The surface covered by the binder lay along the helices of the THUMP domain of the Vibrio vulnificus tRNA sulfurtransferase, with loops at its edges. The binder was a nanobody, and residues were numbered sequentially along each chain rather than by an antibody scheme. All structures and effects on binding described here were computed, and none was measured in the laboratory.

Target sequence: QQVLEILTTTPGIQQVLEVKQSDFKDLHDIYEQVLELSRERIENKTFVVRAKRRGKHDFTSIELERYVGGGLNQSVESASVKLHNPDITIKIEVVDDKLNQILAH

Starting nanobody: ELQLVESGGGLVQAGGSLTVSCAASGRPLSGFFTGWSRQAPGKERELVAVIIRSGSAYYADTVKGRFTISRDNAKNTLYLQMNSLKPEDTAMYYCAALLGSGRGDIYWGQGTQVTVSG

In silico complex, binder last:
């Protein structure tokens, strides 16, 4: 369930973003899916999780960011959270029943 | 500064039960998402149970129905009741507190060993 998207961030420059879309059950399931995809990327790096949310959910965008960010920090000992100028920004979206994980290149 | 101390680990037979505790000092746990993670030898650490500030609890599929997380705000203590233990539950269990005010900082203790034989 991977989707490639092309974004133009500067005139004359195209970026291809890999987006993985999936179903999810709850906040813990989202954390596990993000961990699976992001673990190697954040090893020995600083990171932050940024989340966008659309639709009605049993959680807020802040709860989503903290659950996932805290869970990744717990799970990957060599990684650390840095809110300003991190090495890696993990971007996710939750739209209705779908989780979108944005892989930046 | 929040400090977390785990206790209650030990050796237990498969199918048995055990409760581990996490005593907190310095700040109230009620303001945090709090949880338990575990790490088996040679394995990566995994978050297995979380209780968020509202009191809602979330679990890894591997422990659902067997583990129960709870928090006693008056004692500033987090618990993990583990039932129907399996050898694959053998791990160091760490208490964690996720920062409650929009930051990703996390606190954890030194861990308590749970060993399930059989």
């Amino acid at each position: 369930q991977q989707v490639l998207e092309i974004l133009t961030t500067t005139p004359g420059i195209q970026q291809v973003l890999e987006v993985k879309q999936s179903d999810f059950k709850d906040l813990h399931d989202i954390y596990e899916q993000v961990l699976e995809l992001s673990r190697e990327r954040i090893e020995n790096k600083t990171f932050v999780v940024r989340a966008k949310r659309r639709g009605k959910h049993d959680f807020t965008s802040i709860e989503l960011e903290r659950y996932v960010g805290g869970g990744l920090n717990q799970s990957v000992e060599s990684a650390s959270v840095k809110l300003h100028n991190p090495d890696i920004t993990i971007k996710i979206e939750v739209v209705d029943d779908k989780l979108n994980q944005i892989l930046a290149h | 500064e929040l400090q977390l101390v785990e206790s209650g680990g030990g050796l237990v037979q498969a199918g048995g039960s055990l409760t581990v505790s996490c005593a907190a000092s310095g700040r109230p746990l009620s303001g945090f998402f709090t949880g338990w993670s575990r790490q088996a030898p040679g394995k990566e650490r995994e978050l297995v149970a979380v209780i968020i500030r509202s009191g809602s609890a979330y679990y890894a599929d591997t422990v659902k129905g067997r583990f129960t997380i709870s928090r006693d705000n008056a004692k500033n203590t987090l618990y993990l009741q583990m039932n129907s233990l399996k050898p694959e539950d053998t791990a160091m269990y760490y208490c964690a507190a996720l920062l409650g005010s929009g930051r990703g900082d996390i606190y954890w203790g030194q861990g308590t060993q749970v060993t399930v034989s059989g």

In the starting model, the target helix bearing Glu63, Arg66, Tyr67, Gly70 and Gln74 ran through the middle of the interface. Nanobody residues Phe33, Val50, Ile52 and Tyr58 gathered around target Tyr67, while the nanobody's Ala96, Ile106 and Trp108 met target Gln74. In the framework, Leu47 lay against target His28 and Tyr31, and Glu44, Asp61 and Lys64 formed salt bridges with target Arg39, Lys25 and Asp26, respectively. Each step mutated the best design so far, the incumbent, and was judged against it.

Step 1 introduced Leu98Arg/Gly104Ser into CDR3, where Leu98 rested on target Gly70 and Gly104 grazed target Asn73 and Val81. Predicted affinity was about the same, and the starting design remained the incumbent. Arg98 kept the contact with Gly70 and formed hydrogen bonds to target Gln74 and the backbone of target Arg66, while Ser104 had no stable partner. The new bonds may only have repaid the cost of removing water from a charged side chain.

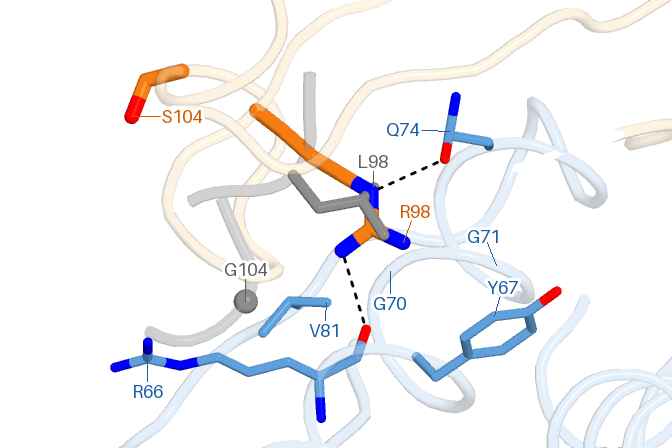
Leu98Arg/Gly104Ser near target Arg66, Gly70, Gln74 and Val81, with old side chains in gray, new ones in orange and target residues in blue. Here and below, any dashes link polar atoms that lie close in one sampled model; some don't hold up in repeat predictions, and the text doesn't count them.

Step 2 tested Phe33His/Leu99Gln. Phe33 in CDR1 lay against target Glu63, Arg66 and Tyr67, whereas Leu99 in CDR3 only brushed Arg66. The pair was predicted to be severely damaging and was discarded. No reliable binding arrangement emerged. Exchanging a central phenyl ring for a smaller, polar imidazole seemed the likelier cause, although neither mutation was tested alone.

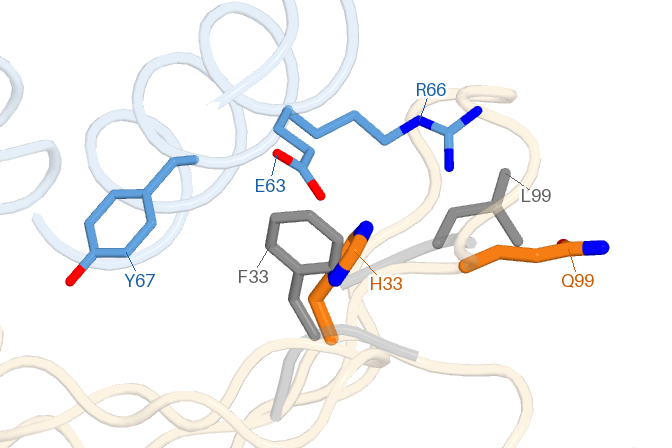
Phe33His/Leu99Gln overlaid on the earlier pose, with target Glu63, Arg66 and Tyr67.

In step 3, Val50Pro replaced a CDR2 residue that touched target Tyr67. Predicted affinity was far lower, so valine was retained. The variant could not be placed on the target with confidence. Proline lacks a backbone amide hydrogen and restricts the chain's geometry, so it may have distorted the strand facing Tyr67.

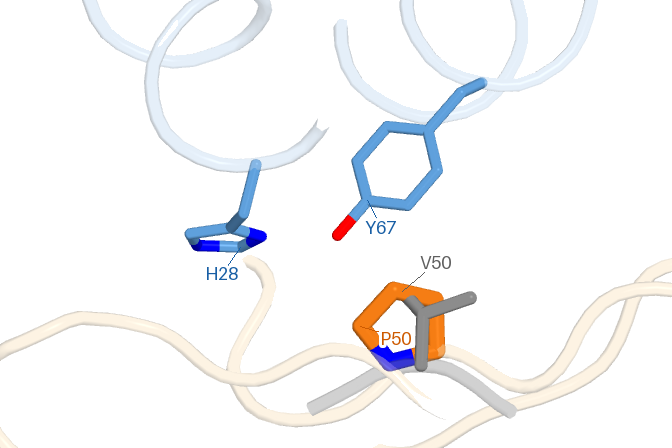
Val50Pro beside target His28 and Tyr67.

Step 4 combined Phe33Tyr/Tyr58Phe/Ala96Ser. Phe33 sat on the target's central helix, Tyr58 in CDR2 contacted target Asp26, Leu27 and Tyr67, and Ala96 in CDR3 touched target Gln74. The predicted effect was strongly negative, and the set was dropped. With no dependable model of the complex, the cause remained open: each mutation added or removed a hydroxyl at a packed site, and any could have upset the fit.

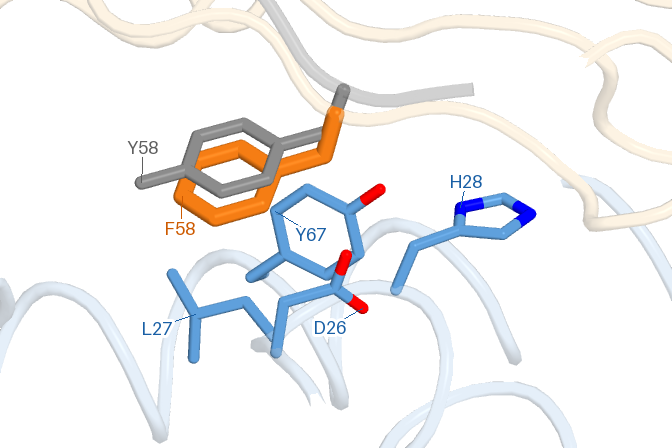
Tyr58Phe with target Asp26, Leu27, His28 and Tyr67.

Ile52Tyr/Leu98Val/Leu99Asp followed in step 5. Ile52 in CDR2 leaned on target Tyr67, Leu98 covered target Gly70, and Leu99 was just within reach of target Arg66. The combination was predicted to diminish binding greatly and was not kept. Its position on the target was uncertain. Crowding by the larger ring or lost reach at position 98 was plausible, but the effects could not be separated.

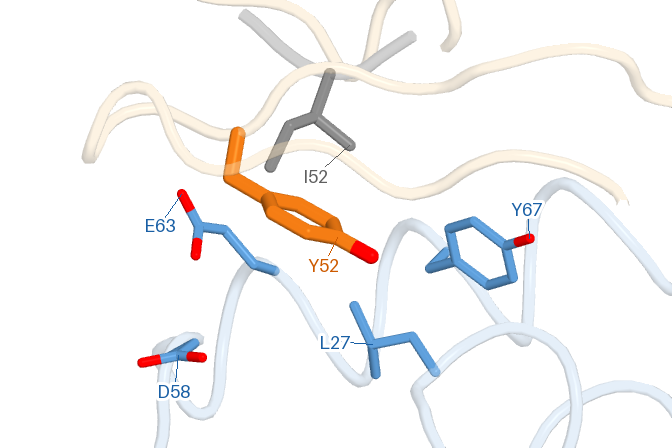
Ile52Tyr among target Leu27, Asp58, Glu63 and Tyr67.

Step 6 made the single mutation Gly104Glu, at the CDR3 glycine that skimmed target Asn73 and Val81. Predicted affinity was higher, and this variant became the incumbent. Glu104 made only a glancing contact with Val81, while nanobody Ala60 newly met target His28. These contacts did not clearly explain the gain, though replacing a flexible glycine may have steadied the loop.

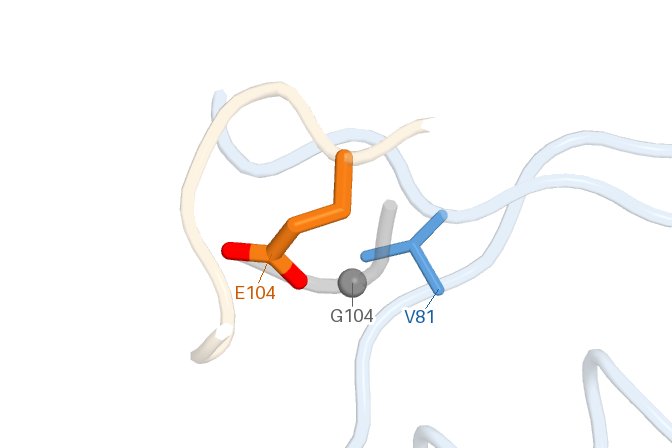
Gly104Glu near target Val81, with the earlier nanobody overlaid on the new pose.

Step 7 applied Ala96Gln/Ile106Tyr to CDR3. Both original residues touched target Gln74, and Ile106 also reached target Asn73. Predicted affinity was much lower, and the incumbent stood. The prediction gave no trustworthy complex, perhaps because two enlarged side chains could not be accommodated against the same stretch of helix.

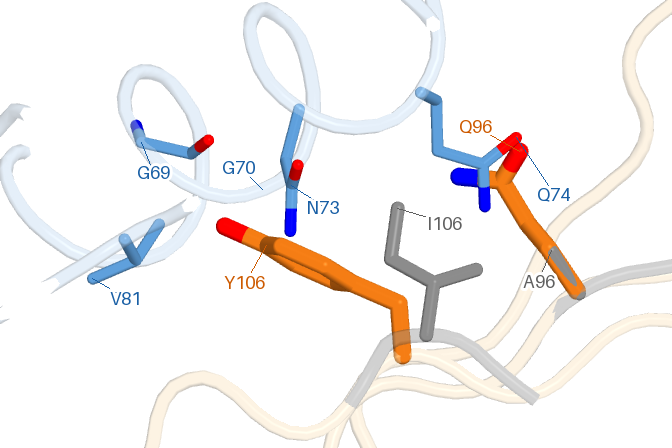
Ala96Gln/Ile106Tyr overlaid on the earlier pose, with target Gly70, Asn73 and Gln74.

Step 8 brought in Phe32Leu/Gly102Ser/Arg103Pro. Neither Phe32 in CDR1 nor Arg103 in CDR3 had a consistent target contact, and Gly102 only grazed target Leu83. The trio was predicted to boost binding and was carried forward. Pro103 nestled against target Arg66, Val81 and Leu83, while Leu32 and Ser102 made no lasting contact. Nanobody Leu47 gained contact with target Tyr67 and Ile52 with target Leu27; Leu98 shifted from target Gly70 to Arg66, and Ile106 lost target Asn73. Proline may have stiffened the loop while covering a hydrophobic patch, but its contribution was not isolated.

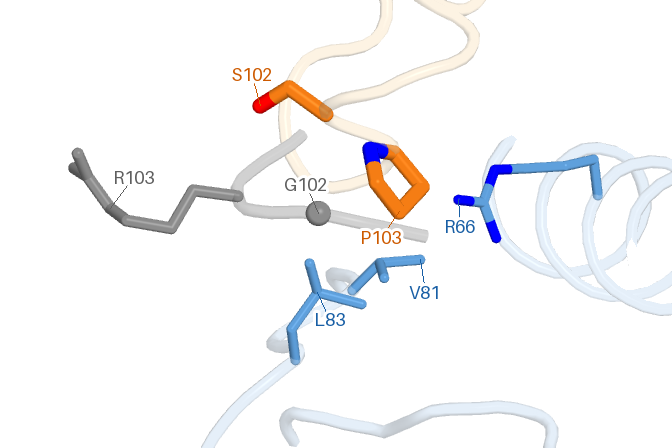
Gly102Ser/Arg103Pro near target Arg66, Val81 and Leu83, with the earlier nanobody overlaid on the new pose.

In step 9, Ile106Leu altered a CDR3 side chain resting on target Gln74. The mutation was predicted to be highly damaging and was rejected. No well-defined complex was obtained. Because the two residues are isomers, the result suggested that shape or backbone preference mattered here more than hydrophobicity alone.

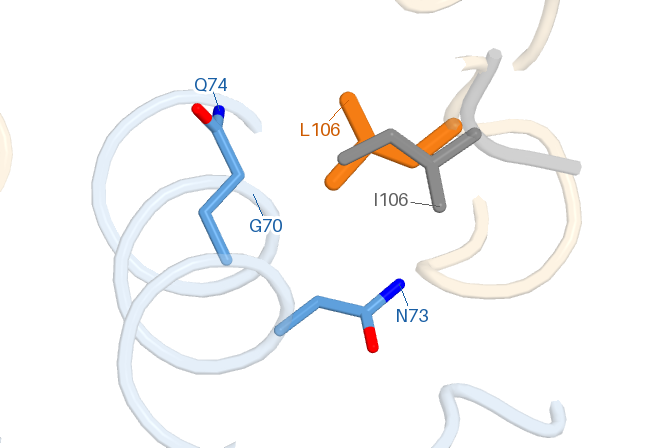
Ile106Leu overlaid on the earlier pose, with target Gly70, Asn73 and Gln74.

Step 10 examined Pro28Trp/Ile52Ser/Ile106Leu. Pro28 in CDR1 had no regular target partner, Ile52 now contacted target Leu27, Glu63 and Tyr67, and Ile106 met target Gln74. The predicted effect was large and negative, and none of the three was adopted. The nanobody could not be positioned reliably. Ile106Leu had done as much by itself, so little could be inferred about the other two.

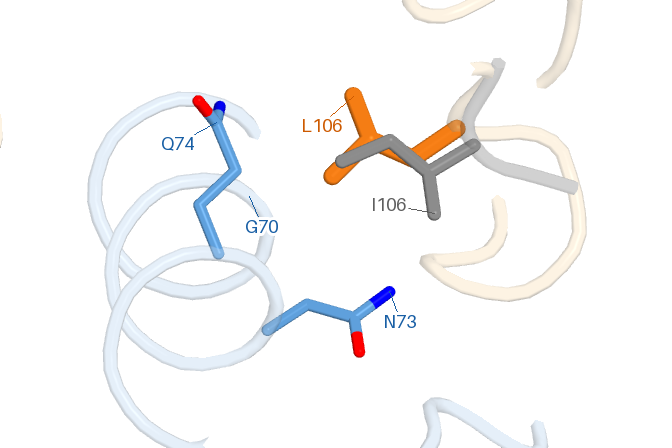
The Ile106Leu site of this variant, overlaid on the earlier pose beside target Gly70, Asn73 and Gln74.

Step 11 tried Ile106His at the same contact with target Gln74. Histidine was predicted to be tolerated, with essentially no change in affinity, and the incumbent kept its isoleucine. His106 lay against target Asn73 and formed a hydrogen bond with it, and Leu98 regained target Gly70. However, nanobody Leu47, Ile52 and Pro103 lost their contacts with target Tyr67, Leu27 and Arg66, respectively. A polar interaction unavailable to leucine may have offset these losses.

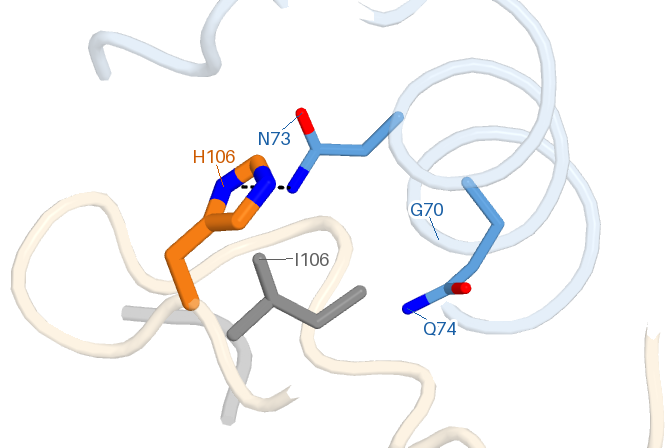
Ile106His with target Gly70, Asn73 and Gln74.

Step 12 made two CDR3 mutations, Leu98Ile/Glu104Asn. In the incumbent, Leu98 leaned on target Arg66, and Glu104 by now lay along target Val81, Lys82 and Leu83, with a hydrogen bond to the Leu83 backbone. Predicted affinity was far lower, and the pair was set aside. Ile98 only skimmed target Arg66 and Gly70, and Asn104 retained just Val81. Nanobody Ser37 and Tyr58 gained hydrogen bonds to target Gln74 and Asp58, but Arg45 lost its salt bridge to target Glu77, Ala96 left target Gln74 and Pro103 left target Leu83. The shorter reach of both new side chains may have loosened the hold of CDR3.

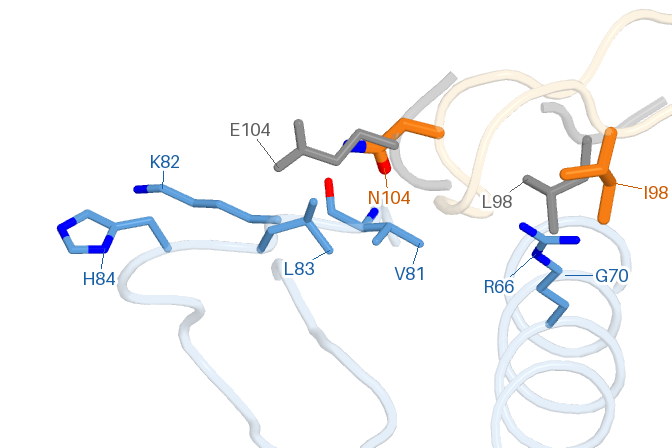
Leu98Ile/Glu104Asn with target Arg66, Gly70 and Val81 through His84.

Step 13 tested Ile52Ser alone, at the CDR2 position spanning target Leu27, Glu63 and Tyr67. It was predicted to diminish binding sharply, and isoleucine stayed. The variant had no convincing placement. A small polar serine probably could not replace the hydrocarbon surface that isoleucine presented to the target's leucine and tyrosine.

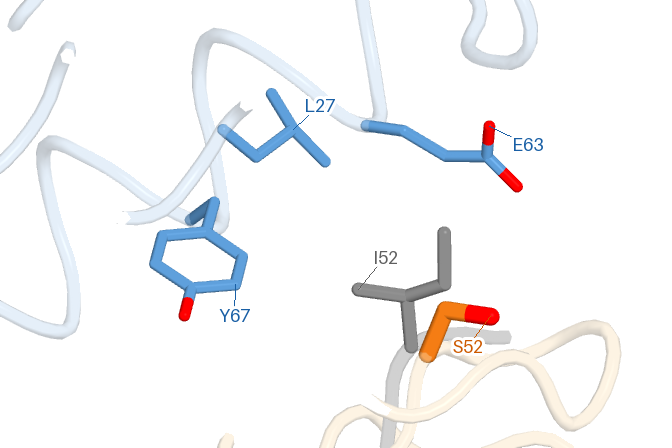
Ile52Ser overlaid on the earlier pose, with target Leu27, Glu63 and Tyr67.

In step 14, Glu104Leu replaced the glutamate that ran beside the target loop from Val81 to Leu83 and bonded to its backbone. The predicted effect was strongly negative, so glutamate was retained. The complex was too uncertain for contacts to be assigned. A leucine side chain can pack but cannot accept a hydrogen bond, which suggested that this site favored the carboxylate, perhaps helped by the nearby charge of target Lys82.

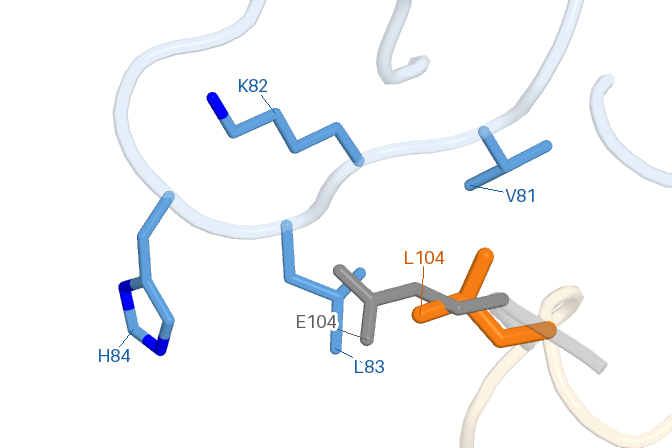
Glu104Leu beside target Val81, Lys82, Leu83 and His84.

Step 15 introduced Ala57Thr at a CDR2 position with no persistent target contact. Predicted affinity was lower, and the mutation was not kept. Thr57 likewise did not engage the target, but Ile52 lost target Glu63, Pro103 lost target Arg66, and nanobody Arg53 came close to the like charge of that arginine. The effect was probably indirect, with the branched side chain nudging CDR2.

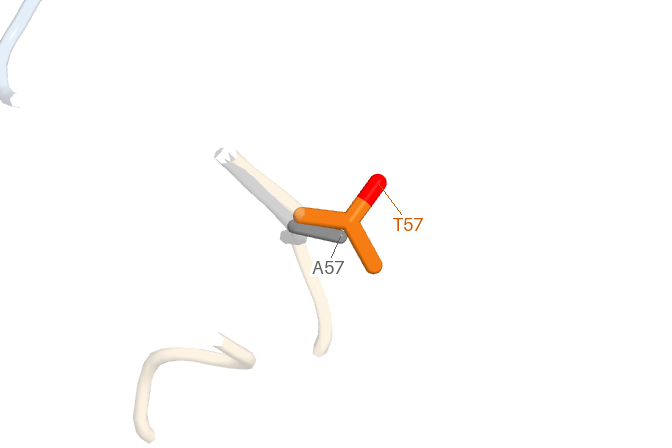
Ala57Thr, with no target residue near enough to be drawn.

Step 16 comprised Ile52Tyr/Leu99Lys/Glu104Tyr. Ile52 sat against target Leu27, Glu63 and Tyr67, Leu99 had no stable partner, and Glu104 held the target loop around Leu83. The set was predicted to be very damaging and was discarded. No credible binding geometry was found. Bulky rings at two closely fitted sites were a possible cause, although a role for the lysine could not be excluded.

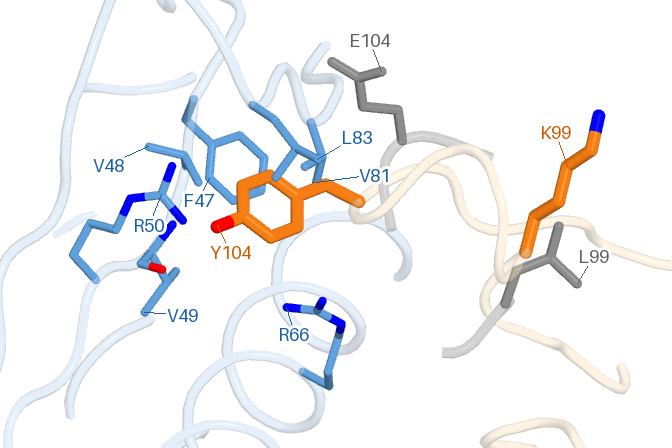
Leu99Lys/Glu104Tyr overlaid on the earlier pose, with target Phe47 through Arg50, Arg66, Val81 and Leu83.

Step 17 tested Ile52Lys/Tyr59Leu/Glu104Leu, changing the same partners of target Tyr67 and Leu83 along with a CDR2 tyrosine that brushed target His28. Predicted affinity was much lower, leaving the incumbent in place. The binding mode was unresolved. Glu104Leu alone had been enough for such a result, so any further cost of the other mutations was hidden.

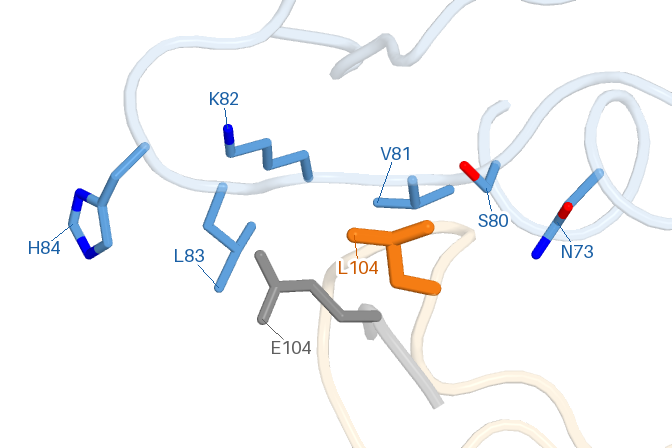
Glu104Leu overlaid on the earlier pose, with target Asn73 and Ser80 through His84.

Step 18 introduced Ser54Asp/Gly100Val. Ser54 in CDR2 lightly touched target Glu63, and Gly100 in CDR3 made a backbone hydrogen bond to target Arg66. The pair was predicted to be advantageous, and the variant became the incumbent. Val100 preserved the backbone bond, Asp54 sat near the like charge of Glu63, and nanobody Ala96 lost contact with target Gln74. The contacts did not account for the improvement. Valine may have restrained the loop, but neither mutation was tested separately.

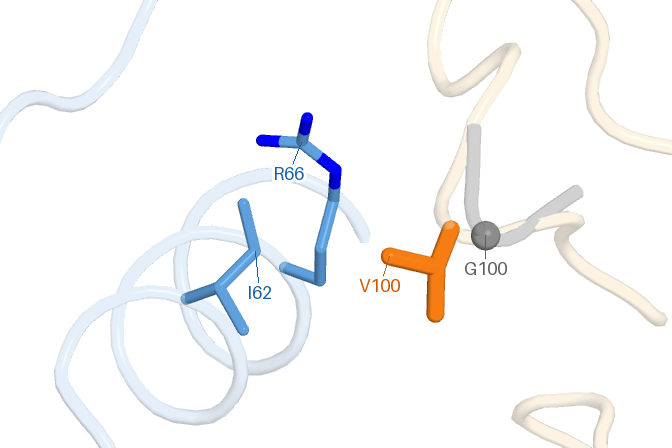
Gly100Val with target Ile62 and Arg66.

In step 19, Val100Gly/Pro103Arg restored two starting residues of CDR3. Val100 had bonded through its backbone to target Arg66, and Pro103 had covered target Arg66, Val81 and Leu83. The reversion was predicted to diminish binding greatly and was rejected. It yielded no reliable complex, consistent with a benefit from a restrained loop. Loss of the proline seemed the likelier cause, since Gly100 had served alongside it in the previous incumbent, but this was not established.

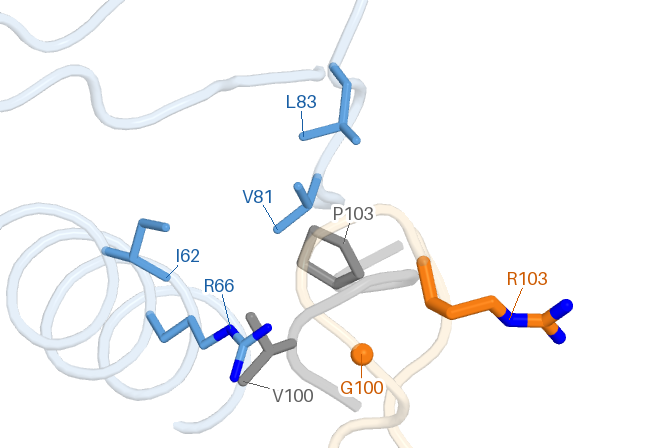
Val100Gly/Pro103Arg with target Ile62, Arg66, Val81 and Leu83.

The best design overall came from step 18. It carried Phe32Leu/Ser54Asp/Gly100Val/Gly102Ser/Arg103Pro/Gly104Glu, its interface was modelled with confidence, and its predicted affinity was far higher than that of the starting nanobody.

Final nanobody: ELQLVESGGGLVQAGGSLTVSCAASGRPLSGLFTGWSRQAPGKERELVAVIIRDGSAYYADTVKGRFTISRDNAKNTLYLQMNSLKPEDTAMYYCAALLVSSPEDIYWGQGTQVTVSG

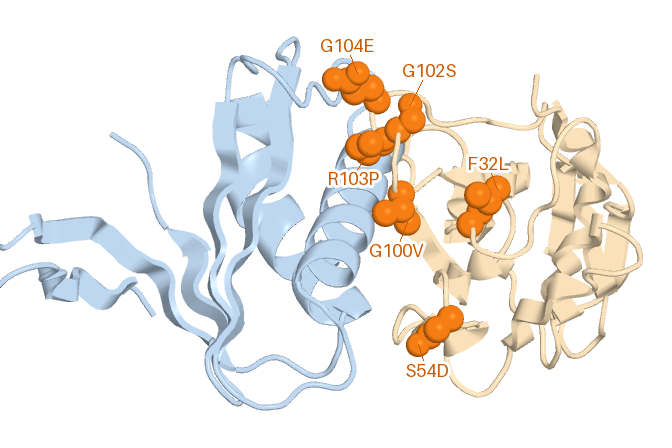
The whole final complex, with the target in pale blue, the nanobody in pale orange and side chains that differ from the start as orange spheres.

Taken together, the predictions favored a binder that surrounded target Tyr67 with aromatic and branched hydrophobic side chains, here Phe33, Val50, Ile52 and Tyr58. The framework supported this core throughout the accepted designs, ending with Leu47 on target His28 and Tyr31, Trp108 on target Gln74, and Glu44, Asp61 and Lys64 paired with opposite charges, although these positions were never varied. In CDR3, the favored arrangement set Leu98 and the backbone of Val100 against target Arg66, a proline at position 103 over target Val81 and Leu83, and a glutamate at position 104 bonded to the Leu83 backbone. Position 106 accepted isoleucine against target Gln74 or histidine bonded to target Asn73.

The changes most clearly disfavored by the predictions, because each was tested alone, were proline at nanobody position 50, serine at 52, leucine at 104 or 106 and, less severely, threonine at 57. More polar rings at 33, larger residues at 52 or 96, and valine or isoleucine at 98 were disfavored only in combinations, and so gave weaker grounds for avoidance.